The target was a GINS subunit domain-containing protein.

Target sequence: MKLCSEAKDEMNRFEMMFLNEARECIFQKPIPEIFVGGRKLGPFKKGDRASFPNWIIERFLKHDIVDIVPEDAYDSLRRLQNLYREEEKQPHKLQTFQPFLYTALSRKVLRLQSDRTSIDPRKYDEIEKLQRMVPFLVETRLSKILRVAKSGAYQDKRKQMAYEERWLCEELIDLLSGWRQNIME

Starting binder: GNMTKEEVREYVLKYFQIMYALDKLFDDGVTDEQFAEQIRAFLRKLSAIDYGLTEEDIEEITEEVMANV

Predicted starting complex, target first:
Amino acid sequence: MKLCSEAKDEMNRFEMMFLNEARECIFQKPIPEIFVGGRKLGPFKKGDRASFPNWIIERFLKHDIVDIVPEDAYDSLRRLQNLYREEEKQPHKLQTFQPFLYTALSRKVLRLQSDRTSIDPRKYDEIEKLQRMVPFLVETRLSKILRVAKSGAYQDKRKQMAYEERWLCEELIDLLSGWRQNIME
Amino acid sequence: GNMTKEEVREYVLKYFQIMYALDKLFDDGVTDEQFAEQIRAFLRKLSAIDYGLTEEDIEEITEEVMANV
């Protein structure tokens, strides 16, 4: 099906955009100065702040080298729990999602599942909570996205949507426009 | 919006060499061939959504990164 193939390509595009996007981190452990290919990284010590593409951050997070600064930690469990609560509380309002929220959550779950210290009960608890909550959040958002697509409010609401939701809403609008134009001929 | 071939090459040289150094620093057990395949996979995904990378381009860029690690 054409839309299923296009969805996969777009999800891959959003993933690549996320990986290249920079976030700010605070070092929790030092790393030495590293020279590779004539380029220098570090040194960094505990408390240092620096920004990196998410490709690099994922390596640091795997080894507990950094924490993401609060302003950029939109995929934290606490912020997701608060976001879900507000989304449910206001069924007629679309809460503002960071554009990369779904990609960041998906990659976070993959990282936590692949962690060689997977016997840590605290990390296992976070994975379980994320995996339970995300499907409900997705279904609640889907209902609201469908209403936006139907009503023509997309231009007013797009800034509150993640990239995956914008793609979905735009495709739905185009489909509905074609259907409406042709059903009453 | 889309990166040129040279911009892709410079990005890959910069960040994948850093990632290689981090993988070795952390002793993650990633072999050179496994790392090279990560570069190829990245470039193939990029080529599928952006224009301009042939398989020859992908191999040249991958080989350049690996020669400089």

All structures and binding effects here were computed, not measured, and would need confirming by experiment.

The first mutant, Q34→E/L46→Y, changed two residues in the binder's helix 2, neither in steady contact with the target. The predicted consequence for complex formation was a gain. Y46 lay against target M16 while E34 made no lasting contact, so the larger ring was the likelier cause, though neither replacement was tested alone. Both entered the parent sequence, the best design so far and the basis for the next mutant.

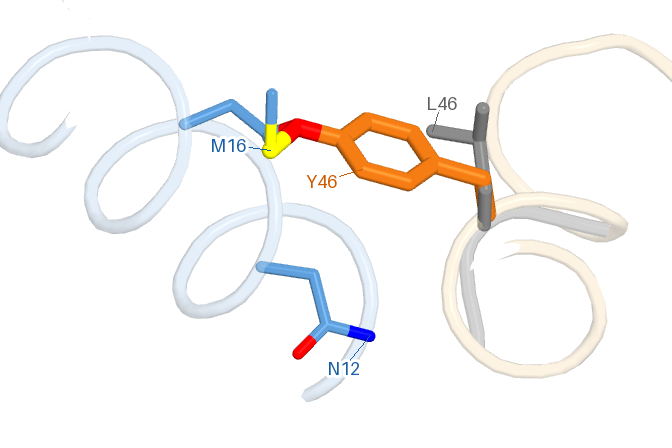
L46→Y near target N12 and M16, with the old side chain gray, the new one orange and target residues blue. Dashes in these pictures mark polar contacts in a single prediction; the text follows the consensus of the predictions, so the two can differ.

Y11→K/L25→M altered helix 1, where Y11 had hydrogen-bonded to target N20 and L25 had rested on target I31 and P32. After these replacements, the binder was predicted to bind as before. K11 only grazed N20, while M25 added target I34 to its neighbors. Neither replacement was kept.

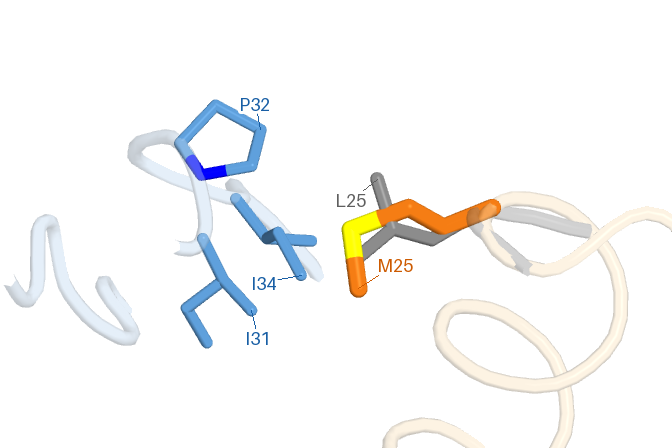
L25→M beside target I31, P32 and I34.

L22→V shortened a helix 1 side chain that had touched target L41 and F60. It was computed to be neutral for binding and was not adopted. V22 sat against target R59 and F60, suggesting that a smaller hydrophobic residue could serve here.

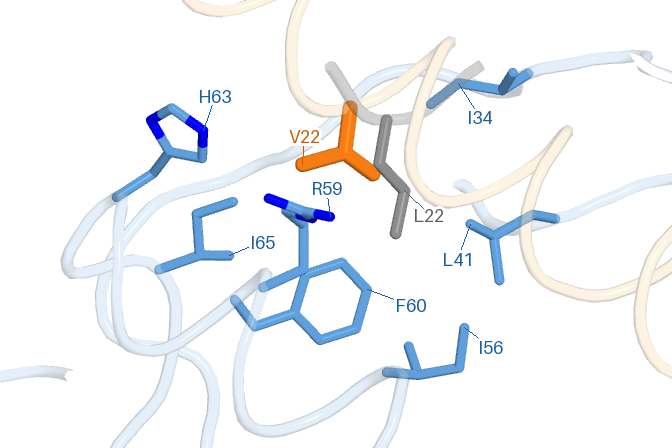
L22→V among target residues including L41, R59 and F60.

V8→M changed a helix 1 residue with no stable target contact. In this mutant, the binder's modelled hold on the target was stronger. M8 had no steady partner either, so direct contact did not explain the gain. Methionine generally suits a helix better than valine, and elsewhere binder Y46 gained a contact with target N12 and a hydrogen bond to target E15. M8 joined the parent sequence.

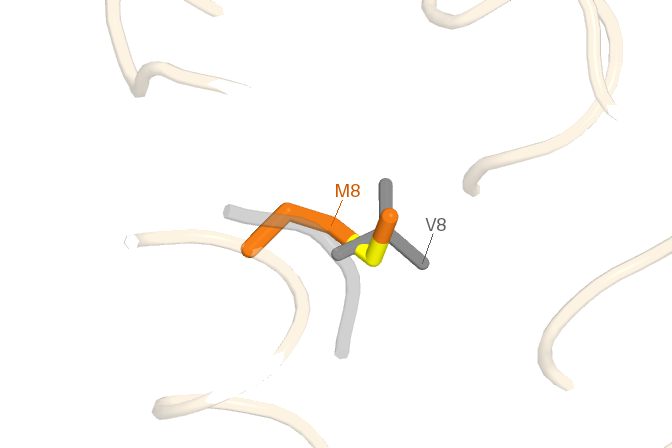
V8→M, with no target residue near enough to be drawn.

Y15→R replaced a helix 1 ring that had leaned on target W55. With arginine in place, predicted binding was stronger than for the parent sequence. R15 also lay against W55, possibly benefiting from the attraction between a positive charge and an aromatic face. It was carried forward.

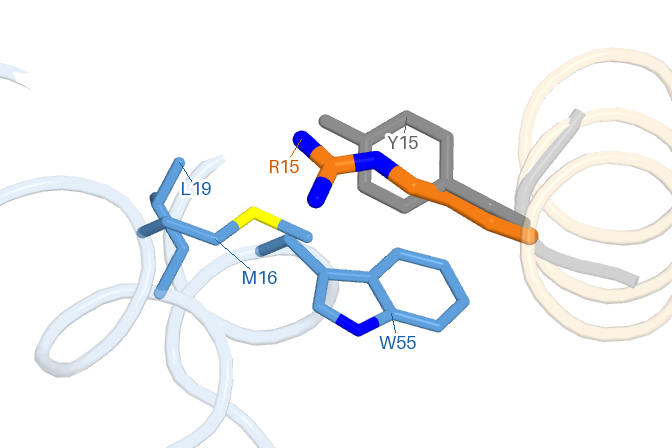
Y15→R near target M16, L19 and W55.

Q17→E put a negative charge on a helix 1 residue that had hydrogen-bonded to target R39. It made no appreciable difference to predicted complex formation. E17 formed no salt bridge with R39 and only brushed target V36 and G37, so the original bond appeared dispensable. Q17 stayed.

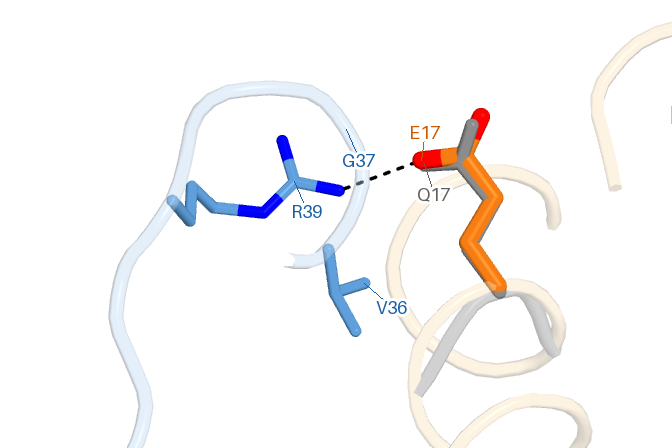
Q17→E near target V36, G37 and R39.

D28→E lengthened a binder loop residue that had hydrogen-bonded to target H63. After the replacement, the binder was expected to bind much as before. E28 kept that bond and added a salt bridge to target K62, perhaps worth little because water competes for such charges. D28 was retained.

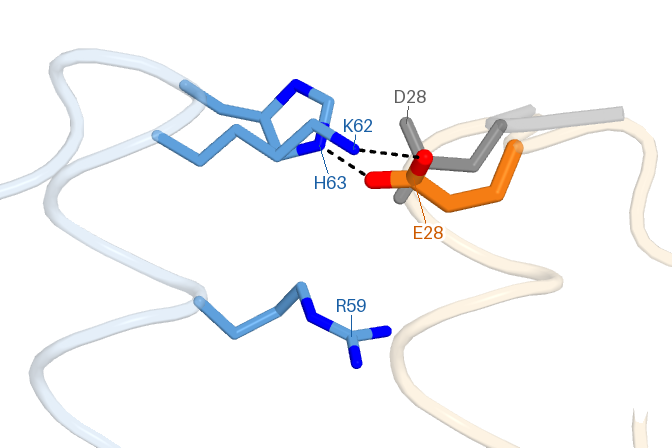
D28→E near target R59, K62 and H63.

R15→I exchanged the helix 1 arginine on target W55 for a branched hydrocarbon. The replacement was predicted to be neutral for binding and was left out. I15 still touched W55, and binder M19 and Q38 gained contacts with target R59. Hydrophobic packing could apparently stand in for the charge.

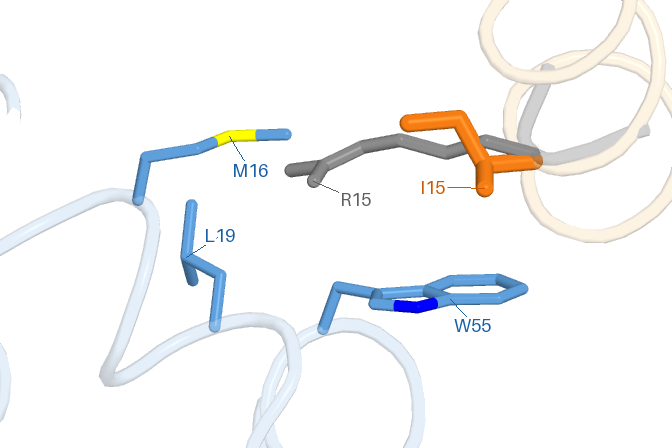
R15→I near target M16, L19 and W55.

Y11→I removed the helix 1 ring that had touched target M16 and hydrogen-bonded to target N20. In this mutant, the binder's computed hold was weaker. I11 made no steady contact, although binder R15 picked up a bond to N20. Isoleucine probably lacked the reach of tyrosine or the earlier lysine, and Y11 stayed.

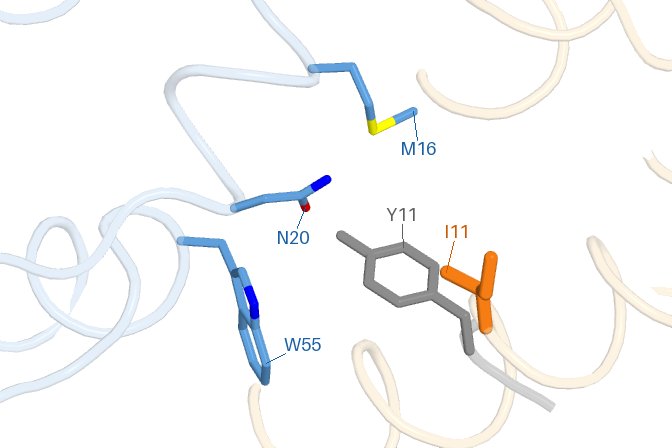
Y11→I near target M16, N20 and W55.

Q17→V replaced the glutamine bonded to target R39. With valine in place, modelled binding was weaker than for the parent sequence. V17 met target V36, while binder I18 lost its contact with target I56. Glutamate had given up both the R39 bond and the I56 contact without penalty, so valine's poorer fit to a helix was a likelier cause. The mutant was dropped.

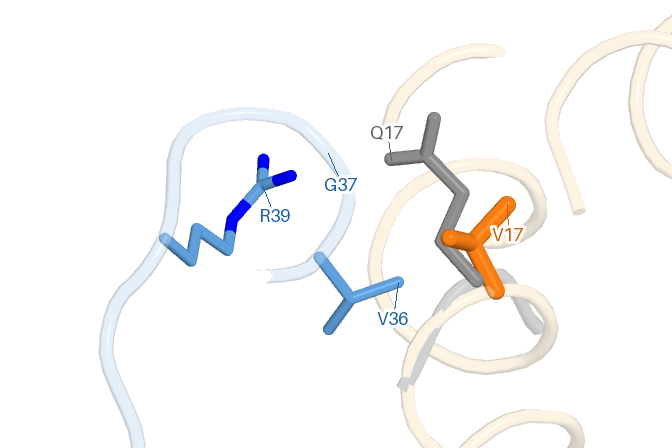
Q17→V near target V36, G37 and R39.

R15→A cut the side chain lying on target W55 down to a methyl group. The predicted effect on complex formation was a loss. A15 still touched W55 but presumably covered less of it than arginine or isoleucine had. R15 remained.

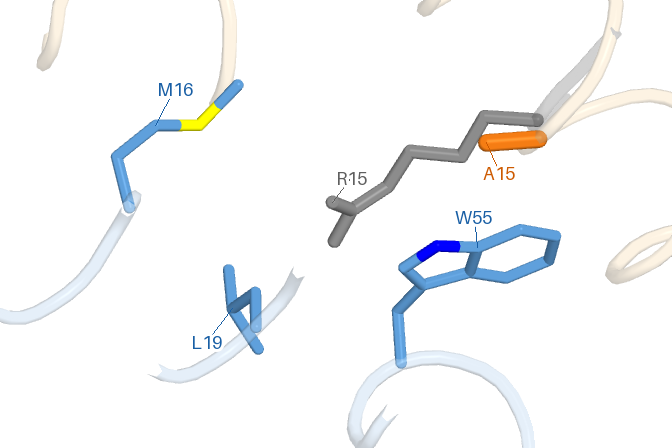
R15→A near target M16, L19 and W55.

L25→M, now alone, changed the helix 1 leucine resting on target P32 and I34. Afterward, the binder was predicted to bind about as tightly as before. M25 also reached target I31, but this nonpolar patch seemed equally well served by either side chain. Leucine stayed.

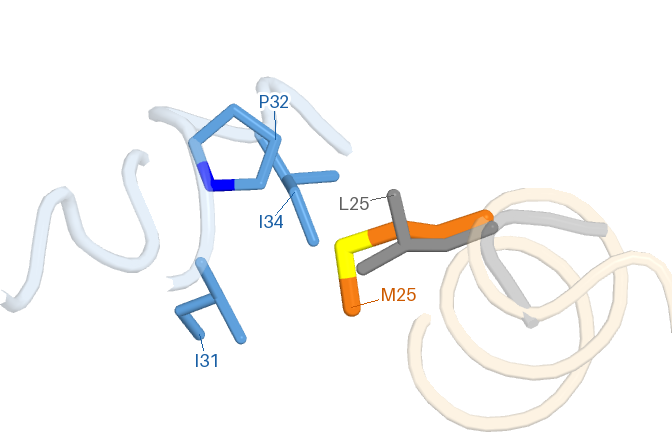
L25→M beside target I31, P32 and I34.

R15→L/F26→M changed two helix 1 residues, the first lying on target W55 and the second on target F60, H63 and I65. The pair was computed to be unfavorable for binding and was discarded. L15 kept W55, whereas M26 kept F60 and H63 but lost I65. Since isoleucine had been tolerated at position 15, the missing phenyl ring was the more plausible cause, though this was not isolated.

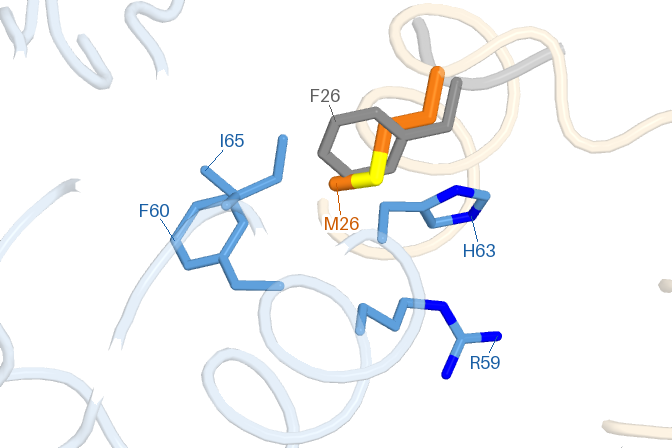
F26→M near target R59, F60, H63 and I65.

D28→L made the loop residue bonded to target H63 nonpolar. In this mutant, the binder's predicted hold on the target was weaker. L28 touched H63 but could not hydrogen-bond through its side chain as aspartate and glutamate had, suggesting a preference for a polar or acidic group. It was not kept.

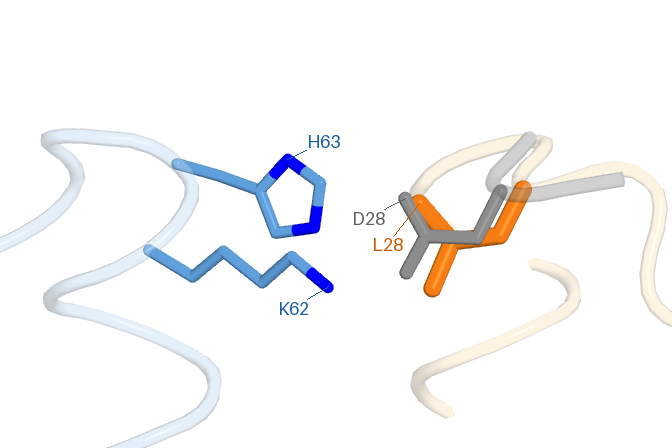
D28→L near target K62 and H63.

K14→E/Q17→R changed two helix 1 partners of target R39: K14 had lain against it and Q17 had hydrogen-bonded to it. With both in place, computed binding was about the same as for the parent sequence. E14 formed a salt bridge with R39, while R17 merely skimmed target V36 and G37. The effects may have been small or may have cancelled, and neither replacement was adopted.

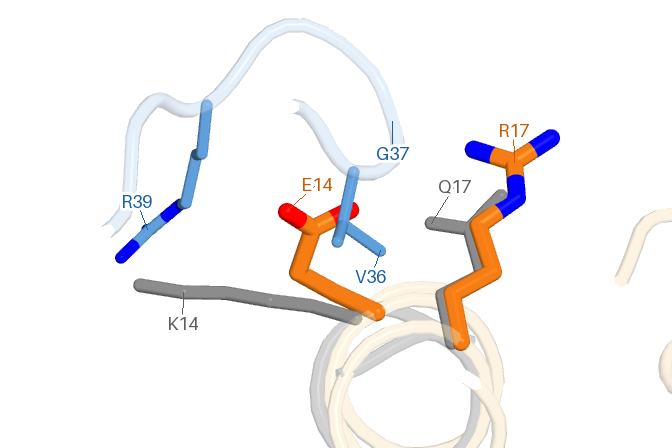
K14→E/Q17→R near target V36, G37 and R39.

L22→P replaced a helix 1 leucine that by then rested on target R59. The predicted consequence for complex formation was a large loss. The complex could not be modelled reliably, so no new contacts could be assigned. Valine had been tolerated here, which pointed to proline disrupting the helix that carried most of the interface. L22 stayed.

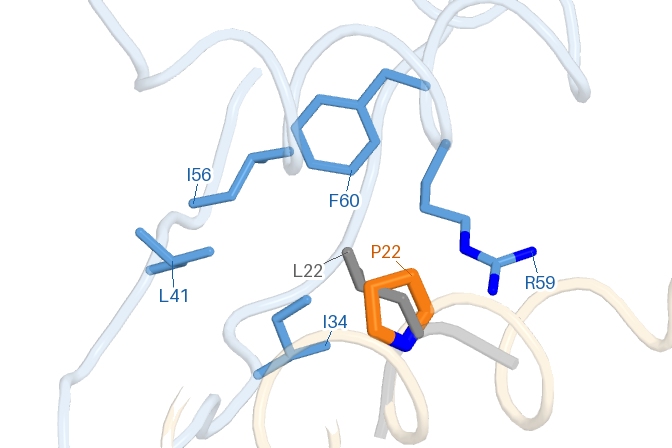
L22→P with target I34, L41, I56, R59 and F60.

D23→S replaced the helix 1 aspartate that had formed a salt bridge with target R59. After this replacement, the binder was expected to bind as before. S23 hardly reached R59, but binder M19 and F26 gained contacts with it and binder D28 formed a salt bridge to it, which may have compensated. D23 was retained.

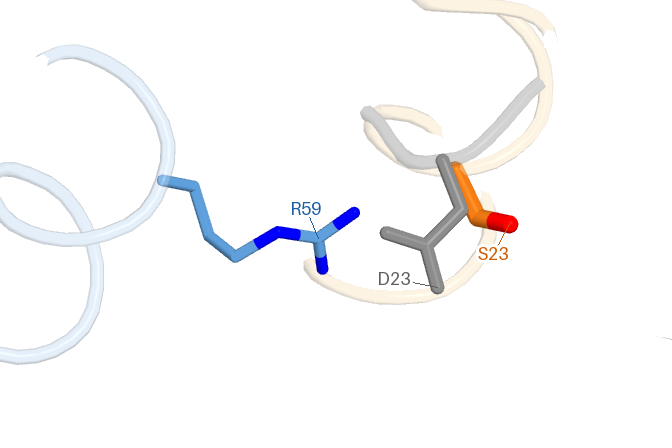
D23→S beside target R59.

D50→A replaced the helix 2 aspartate that had paired with target R13. It was predicted to be neutral for binding and was not kept. A50 had no steady partner, while binder A48 picked up target D9. The salt bridge seemed to add little on balance.

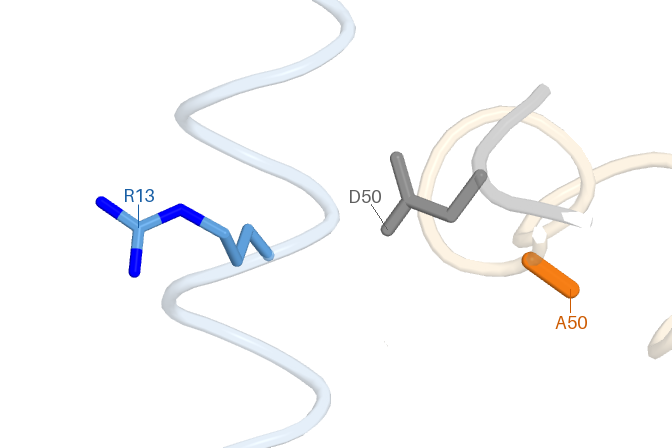
D50→A beside target R13.

The best design overall was V8→M/Y15→R/Q34→E/L46→Y. Its predicted binding was far better than that of the starting binder, and its interface was modelled with confidence.

Final binder: GNMTKEEMREYVLKRFQIMYALDKLFDDGVTDEEFAEQIRAFLRKYSAIDYGLTEEDIEEITEEVMANV

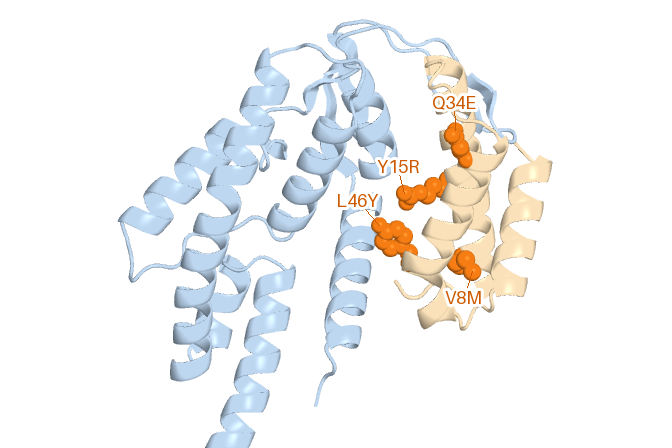
The final complex, with the target pale blue, the binder pale orange and side chains that differ from the start as orange spheres.

The predictions favored an unbroken helix 1 with a largely hydrophobic face: binder I18 and M19 on target W55, A21 on V36, L22 on R59, L25 on P32 and I34, and F26 on F60, H63 and I65. Binder position 15 did best with arginine or isoleucine against target W55, and less well with tyrosine or alanine. Position 11 suited a long side chain with a polar end that could reach target N20, and loop position 28 suited an acid bonded to target H63. Methionine was preferred to valine at position 8 despite making no steady contact. In helix 2, the favored design placed Y46 against target N12, E15 and M16, although that tyrosine was only introduced together with E34.

The predictions tolerated valine at binder position 22 and methionine at 25, and changed little when individual salt bridges were added or removed. They disfavored proline at 22 most strongly, and also isoleucine at 11, valine at 17, leucine at 28 and, less certainly, loss of the aromatic ring at 26.